User: The target is a four helix bundle protein from Sutterellaceae, and the starting design is a 69-residue minibinder.

Target: MEKVVGADKGAEVPVIEPNKSGEVSAAKKEDFYTKMQNKMIDLRKQSNIYLNHAPKSEKYGLCQRIRNLEDEIFGLLIEARKRYWNKTSLTKLDVAHEQLRGYWRLFYELGYFDYRRGEKEPVTVSEDGVRRFKVINFMINEIGPMINGLIEAEKRKAKVAKEQTAVKEQAQEKADV

Starting design: MKLLEEMTKEELFEEAKENIEEILEIYAGEVDEEFKKEIRKALEEAYKKADDAEELIDLVNELYAILFQ

Folding the sequences together gives this model.
């Protein structure tokens, strides 16, 4: 039977519930960062395939810029994972993520997804280019809500800490009178 | 790890399902249970509506946009 584990009563509280402040457990955040890092590894694998078809003139131009942003995002995930107060790291991560989306859109608009794989079928080069952009854009976009969720969790953590400090200070002032 | 271009519609659905559950969990108490149910339902509807993996990508992207705010 069980009684369980659970969350059956209103008052208690398993670790699986959010705490009263809505914070996520440290173990869950750690698993979440691991997932985000794995998604960036997969994005880099796909990115390498697409960047290899860009004009050689872009090797140290747009392609390098994109690779640098992907490296920066990966490094910011490591940094945010290790800091107790990580809002600054998450804010930088949010900006770098938006930049990455913008530069891949530029890559698309310059026509760099329009190449053949040696097939001759009904699918045109332009249709394949649209499909490739959809793929990389999807991989970029799925990380966005994850970053946003971490930012909101950090805001909640800071709000709770500020409220606890204010309560202590107010109690001290009353005691002095 | 399998490249996204190589995934079937079914594999994409299962991946998205895991991702969305983890996103909803990290939002924690800022997102009520009714919103979570609506998102899960929308994912199931996207899976049924999509004819192939490419179409499912488009529909799941819309869900990510909602979660992105």
């Amino acid at each position: 039977m069980e009684k369980v584990v659970g969350a059956d009563k209103g008052a208690e509280v398993p670790v699986i519930e959010p705490n009263k402040s809505g914070e996520v457990s440290a173990a869950k955040k750690e698993d979440f960062y691991t997932k985000m890092q794995n998604k960036m590894i997969d994005l880099r694998k796909q990115s390498n395939i697409y960047l290899n078809h860009a004009p050689k003139s872009e090797k140290y131009g747009l392609c390098q810029r994109i690779r640098n942003l992907e490296d920066e995002i990966f490094g910011l995930l490591i940094e945010a994972r290790k800091r107790y107060w990580n809002k600054t790291s998450l804010t930088k991560l949010d900006v770098a993520h938006e930049q990455l989306r913008g530069y891949w859109r530029l890559f698309y608009e310059l026509g760099y997804f329009d190449y053949r794989r040696g097939e001759k079928e009904p699918v045109t080069v332009s249709e394949d280019g649209v499909r490739r952009f959809k793929v990389i854009n999807f991989m970029i976009n799925e990380i966005g809500p994850m970053i946003n969720g971490l930012i909101e969790a950090e805001k909640r953590k800071a709000k709770v800490a500020k409220e606890q400090t204010a309560v202590k200070e107010q109690a001290q002032e009353k005691a002095d009178v | 790890m399998k490249l996204l271009e190589e995934m079937t519609k079914e594999e994409l659905f299962e991946e998205a399902k895991e991702n969305i559950e983890e996103i909803l969990e990290i939002y924690a108490g800022e997102v009520d249970e009714e919103f979570k149910k609506e998102i899960r339902k929308a994912l199931e509807e996207a899976y049924k509506k999509a004819d192939d993996a490419e179409e499912l990508i488009d529909l799941v992207n819309e869900l990510y946009a909602i979660l992105f705010q």

How does the binder sit on the target?

Expert: Mainly through its first and third helices. The structures and binding effects described here are computed, not measured, however plausible they seem.

On the binder's first helix, Glu15, Glu18 and Asn19 meet a positive patch formed by target Lys35 and Lys39, while Ile23 and Ile26 cover a nonpolar surface around target Phe32, Met146 and Leu150. On the third helix, Ile57, Val60, Asn61 and Tyr64 surround target Phe138. In the loops, binder Glu5 pairs with target Arg131, and binder Glu30 with target Arg156.

User: In the first round, do the binder mutations Leu4→Ile and Glu54→Asp improve complementarity?

Expert: No, predicted binding is about unchanged. Ile4, in the opening loop, touches target Val135, Phe138 and Met139 just as leucine does. On the third helix, the shorter Asp54 stays against target Arg131 but loses the salt bridge to Lys134. The starting design remains the parent, the best design so far, on which each round builds.

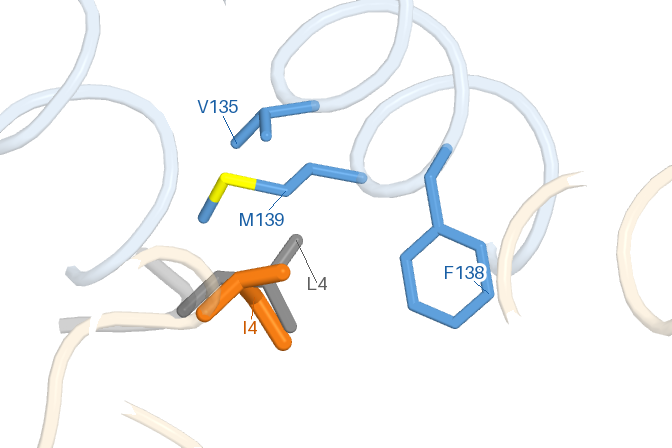
Binder Leu4→Ile beside target Val135, Phe138 and Met139, with the old side chain gray, the new one orange and target residues blue. Dashes in these pictures mark polar contacts in a single prediction; the discussion ignores those that don't recur across predictions.

User: Is Glu22→Met with Glu54→Asp an upgrade over the parent?

Expert: No, it is predicted to be a sideways move, and neither mutation is kept. Met22, on the first helix, retains contact with target Phe32 and Lys35 and adds Met146, a natural neighbour for a nonpolar side chain. Asp54 trades the salt bridge with target Lys134 for one with Arg131.

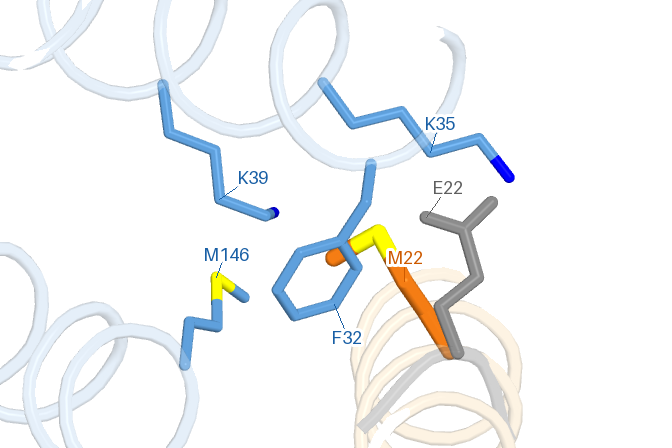
Binder Glu22→Met with target Phe32, Lys35, Lys39 and Met146.

User: Does binding survive Glu30→Val and Asp58→Ala intact?

Expert: No, it is predicted to weaken, so the parent stays. Val30 still touches target Arg156 but cannot pair with its charge, and Ala58, on the third helix, gives up a salt bridge to target Lys134. A new hydrogen bond from the backbone of binder Gly29 to Arg156 apparently does not compensate. Either lost charge could be responsible.

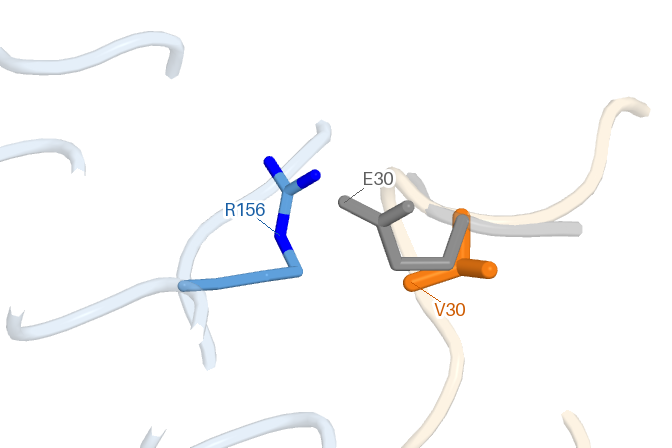
Binder Glu30→Val next to target Arg156.

User: What happens to binding with Ile57→Asp and Asn61→Leu?

Expert: It likely falls a long way, and the variant is dropped. Both original residues rest on target Phe138, but the variant cannot be placed reliably, so its contacts are unknown. A charge beside that aromatic ring could be costly, as could leucine's different shape at position 61.

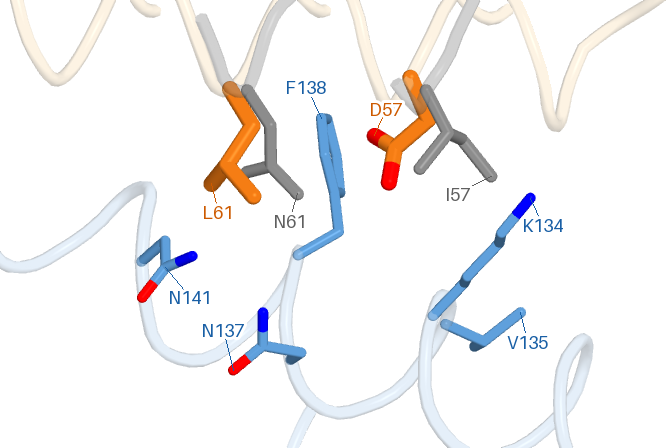
Binder Asn61→Leu and Ile57→Asp laid onto the parent's pose, with target Lys134, Val135, Asn137, Phe138 and Asn141.

User: Should Asn19→Gln with Gly29→Thr be considered a gain-of-binding variant?

Expert: No, it is expected to lose binding. Binder Asn19 hydrogen-bonds to target Lys35 and Lys39 and touches Met146, whereas the longer glutamine bonds to the backbone of target Glu142 instead. In the loop, Thr29 only grazes target Arg156, where glycine has no steady contact. Losing the lysine bonds may matter, and so may losing glycine's flexibility.

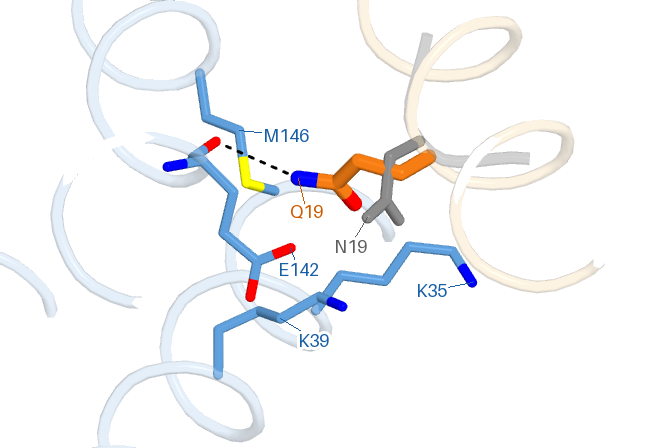
Binder Asn19→Gln among target Lys35, Lys39, Glu142 and Met146.

User: Do Glu22→Phe and Tyr64→Phe improve the fit?

Expert: No, modelled binding stays about level, and the parent stands. Phe22 adds target Asp31 and Met146 to the existing contacts with Phe32 and Lys35. Phe64 stays on target Phe138 and Glu142 while exchanging Pro145 for Asn141, which suggests the tyrosine hydroxyl is dispensable.

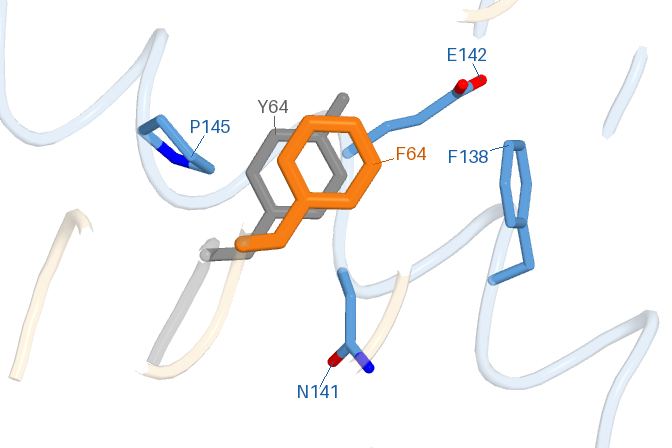
Binder Tyr64→Phe with target Phe138, Asn141, Glu142 and Pro145.

User: Is Ala28→Pro with Ile57→Tyr an upgrade?

Expert: No, the prediction is a sideways move, so neither is retained. Binder loop position 28 shifts from target Gly22 to Glu152, Ala153 and Arg156. Tyr57 keeps target Phe138 and hydrogen-bonds to the backbone of Lys134. Losses elsewhere, including binder Leu4's contact with target Val135, may offset these additions.

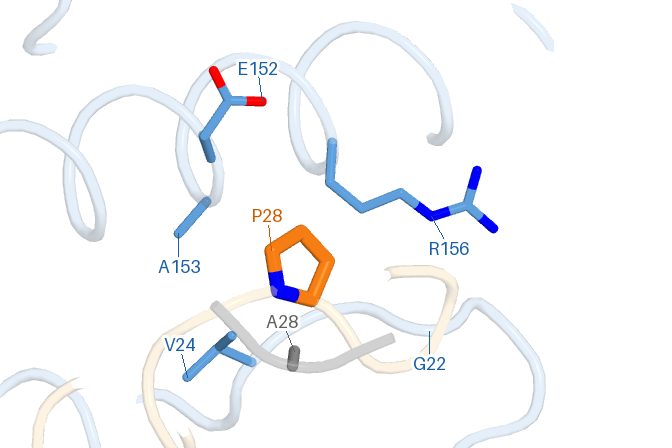
Binder Ala28→Pro with target Gly22, Val24, Glu152, Ala153 and Arg156.

User: Does binding survive Glu5→Ser and Tyr64→Phe intact?

Expert: No, computed binding weakens. Binder Glu5 hydrogen-bonds to target Tyr50 and pairs with Arg131, while the short, neutral serine merely brushes target Gln46 and Val135. Phe64 sits as it does in the earlier, neutral pairing, making the lost glutamate the likelier cause.

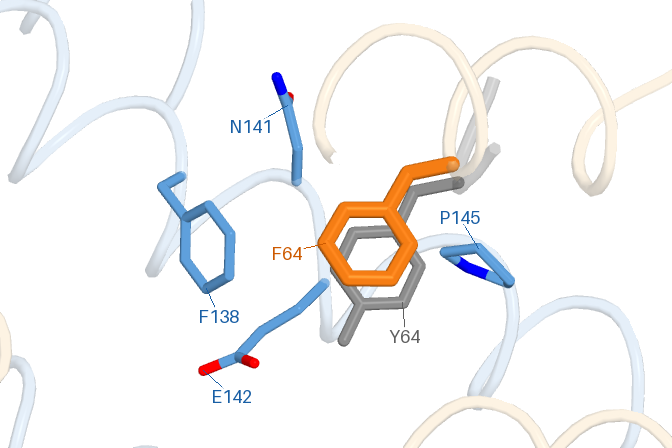
Binder Tyr64→Phe beside target Phe138, Asn141, Glu142 and Pro145.

User: What happens with Asn19→Gln and Asp58→Glu?

Expert: Binding likely goes down. Glu58 preserves the salt bridge to target Lys134, though with less packing. Gln19 again leaves target Lys35 and Lys39 for the backbone of Glu142. Two weaker variants now share this glutamine, which casts suspicion on it without isolating it.

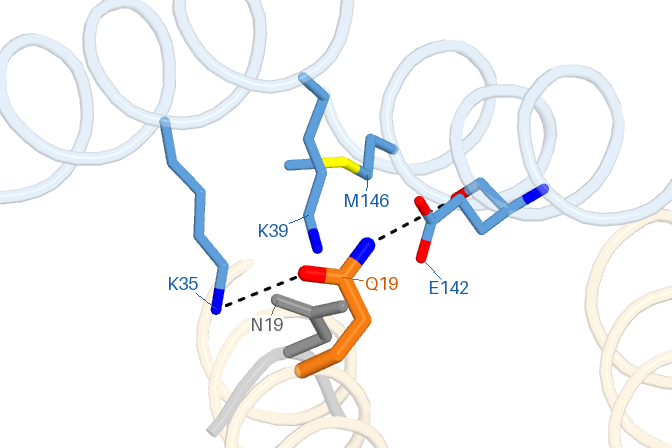
Binder Asn19→Gln with target Lys35, Lys39, Glu142 and Met146.

User: Does Ile57→Ala with Tyr64→Thr count as a gain-of-binding variant?

Expert: No, the predicted loss is large. No trustworthy bound arrangement emerges. In the parent, both side chains cover target Phe138, and Tyr64 also reaches target Glu142 and Pro145. Shrinking them together plausibly strips away much of the central packing.

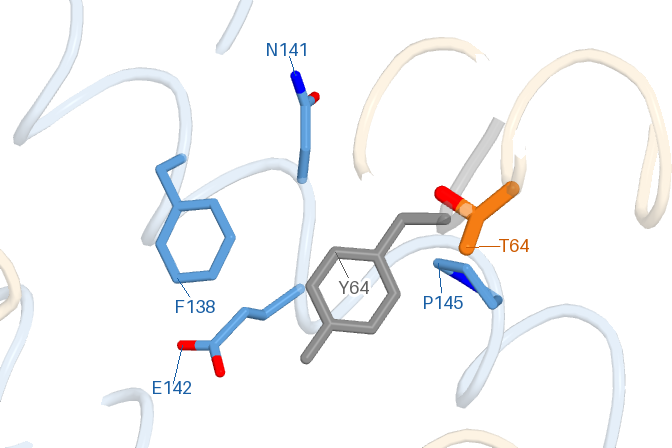
Binder Tyr64→Thr with target Phe138, Asn141, Glu142 and Pro145.

User: Do Asn61→Phe and Tyr64→Phe improve complementarity?

Expert: No, predicted binding worsens sharply, and the binder's placement is uncertain. Phe64 appears tolerated in another pairing, so Phe61 is the stronger suspect. The small asparagine already lies against target Phe138, and a bulkier, nonpolar replacement may not fit, consistent with the Leu61 round.

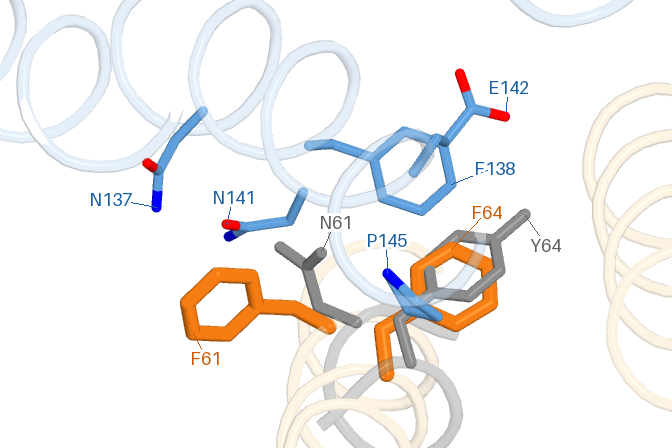
Binder Tyr64→Phe and Asn61→Phe with target Asn137, Phe138, Asn141, Glu142 and Pro145.

User: Is Glu30→Tyr with Ile57→Trp an upgrade?

Expert: No, it is predicted to be a steep downgrade. There is no dependable structure to explain why. Tyrosine removes the charge that pairs with target Arg156, and tryptophan may crowd target Phe138. Since Tyr57 appears tolerated, any crowding would reflect tryptophan's larger double ring.

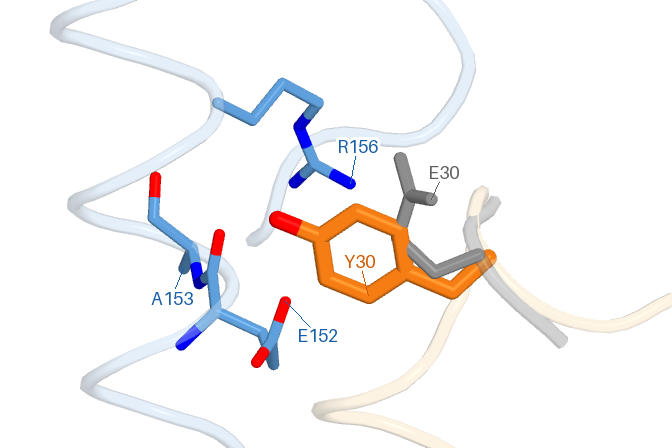
Binder Glu30→Tyr with target Glu152, Ala153 and Arg156.

User: Does binding survive Ala16→Val and Glu22→Met intact?

Expert: Yes, and it is predicted to improve, making this the new parent. On the first helix, Ala16 has no steady target contact, while valine just reaches target Phe138. Met22 keeps target Phe32 and Lys35 and adds Asp31. Binder Glu15 also gains a salt bridge to target Lys35 and is no longer close to the like charge of Glu142.

Met22 brings no gain when paired with Asp54, so Val16 may be contributing, perhaps by filling space beside Phe138, but neither mutation is tested alone.

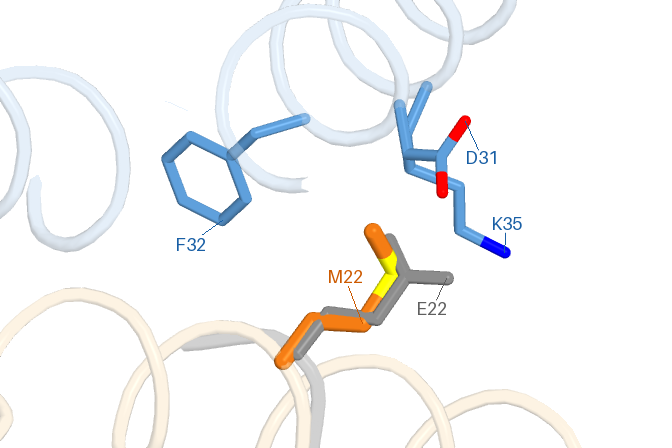
Binder Glu22→Met with target Asp31, Phe32 and Lys35.

User: What happens when this parent takes Glu18→Phe and Ile57→Leu?

Expert: Binding likely goes down, so the pair is set aside. Phe18 leans on target Lys35 but cannot form glutamate's salt bridge, and binder Asn19 loses its hydrogen bond to that lysine. Leu57 keeps target Phe138 and adds Lys134 and Val135, so the polar losses seem the better explanation.

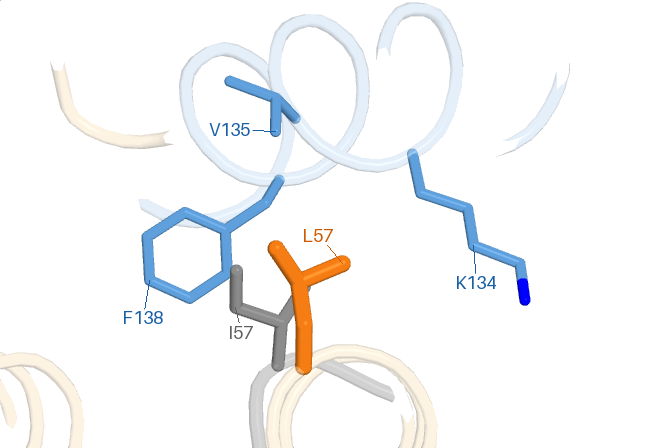
Binder Ile57→Leu with target Lys134, Val135 and Phe138.

User: Should Glu15→Lys with Met22→Tyr be considered a gain?

Expert: No, it loses predicted binding. Lys15 replaces salt bridges to target Lys35 and Lys39 with a positive charge near Lys39, probably a repulsive arrangement. Tyr22 keeps methionine's neighbours and hydrogen-bonds to target Asp31, but binder Ile26 and Tyr27 lose hydrogen bonds to target Arg156 and Asn148, respectively.

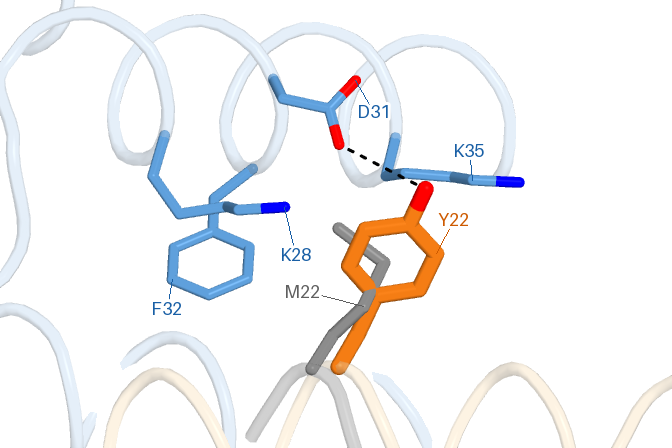
Binder Met22→Tyr with target Lys28, Asp31, Phe32 and Lys35.

User: Do Asn19→Phe and Gln69→Asn improve the fit?

Expert: No, modelled binding worsens. In this parent, Asn19 hydrogen-bonds to target Lys35 and Glu142. Phenylalanine lies against them and Lys39, but its ring cannot supply those bonds. At the binder's tail, Asn69 loses only a faint touch on target Arg101, so position 19 probably matters more.

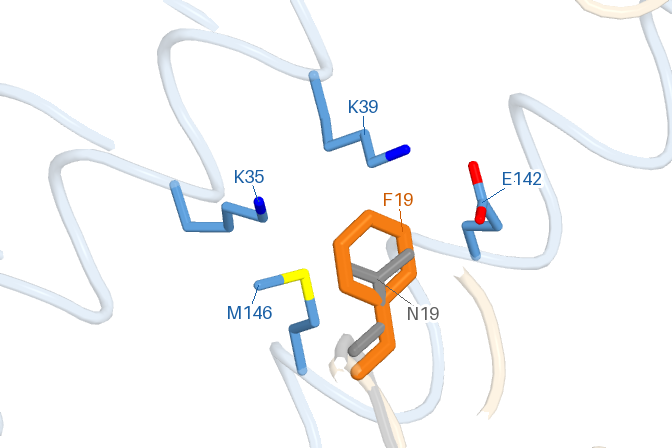
Binder Asn19→Phe with target Lys35, Lys39, Glu142 and Met146.

User: Is Tyr27→Arg with Ile39→Val an upgrade?

Expert: Yes, it is a predicted upgrade and becomes the parent. At the end of the first helix, Tyr27 contacts target Asn148, Gly149 and Arg156, whereas arginine hydrogen-bonds to the backbone of target Pro145. Position 39, on the second helix, has no steady target contact before or after.

Binder Val16 now settles against target Phe138, Met22 against target Met146, and Glu25 against target Phe32, although Glu15 and Asn19 lose their bonds to target Lys35. Either mutation might help the first helix seat more snugly.

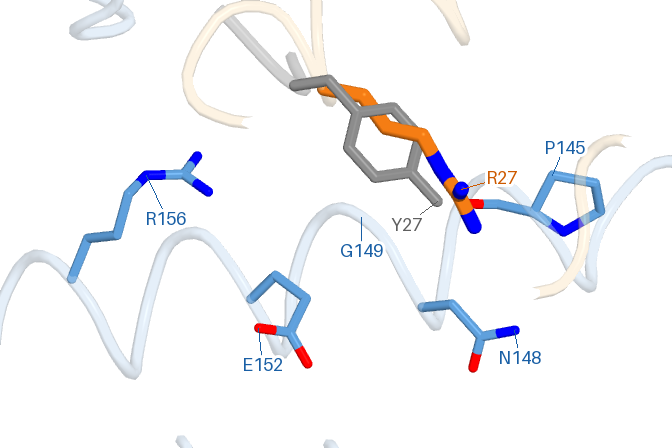
Binder Tyr27→Arg with target Pro145, Asn148, Gly149, Glu152 and Arg156.

User: Does binding survive Leu4→Ile and Ala65→Asp intact?

Expert: Yes, and computed binding improves, so both are kept. Ile4 retains leucine's contacts with target Val135, Phe138 and Met139. Asp65, on the third helix, skims target Asn141, where alanine has no steady contact. Binder Asn19 shifts its hydrogen bond to the backbone of target Glu142, while binder Glu18 and Glu54 lose salt bridges. These contacts do not clearly explain the gain.

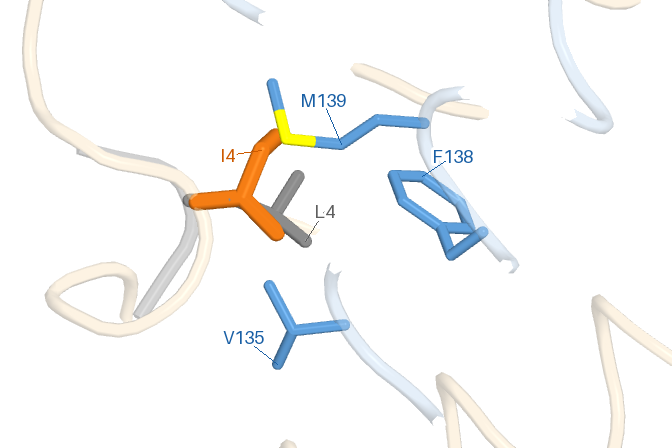
Binder Leu4→Ile with target Val135, Phe138 and Met139.

User: Which design is best overall?

Expert: The one carrying Leu4→Ile, Ala16→Val, Glu22→Met, Tyr27→Arg, Ile39→Val and Ala65→Asp. It is predicted to bind far better than the start, with a confidently modelled interface.

Final design: MKLIEEMTKEELFEEVKENIEMILEIRAGEVDEEFKKEVRKALEEAYKKADDAEELIDLVNELYDILFQ

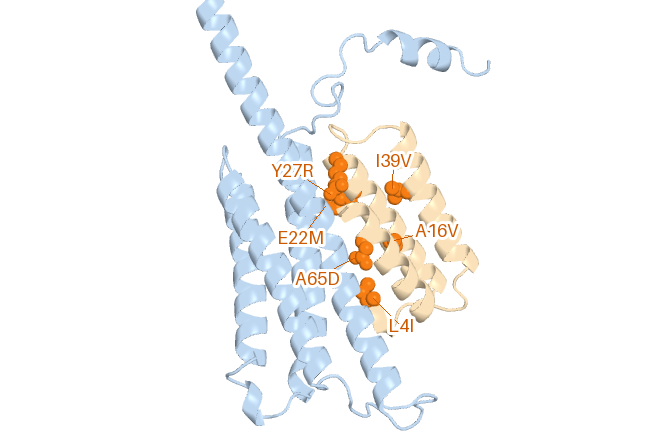
The final complex, with the target pale blue, the binder pale orange and side chains that differ from the start as orange spheres.

User: What does this target want from a binder?

Expert: The predictions favor close, mostly nonpolar packing around target Phe138, supplied by binder Ile4, Leu12, Val16, Ile57 and Val60. Beside them, they favor an aromatic ring at position 64 and a small, polar Asn61, which finally hydrogen-bonds to target Asn141 and the backbone of Lys134. Binder Met22, Ile23 and Ile26 cover a second nonpolar patch around target Phe32 and Met146.

Around these patches, they favor acidic side chains at binder positions 5, 15 and 58, facing target Arg131, Lys39 and Lys134 respectively, and asparagine over glutamine or phenylalanine at 19. Arg27, Val39 and Asp65 belong to the favored combination, though every retained mutation arrives with a partner and shares the credit.

With the same caution about pairs, the predictions argue against removing the binder's negative charges at 5, 15, 18, 30 or 58. Above all, they discourage disturbing the third helix around target Phe138: the largest predicted losses come in variants with aspartate, alanine or tryptophan at 57, leucine or phenylalanine at 61, or threonine at 64.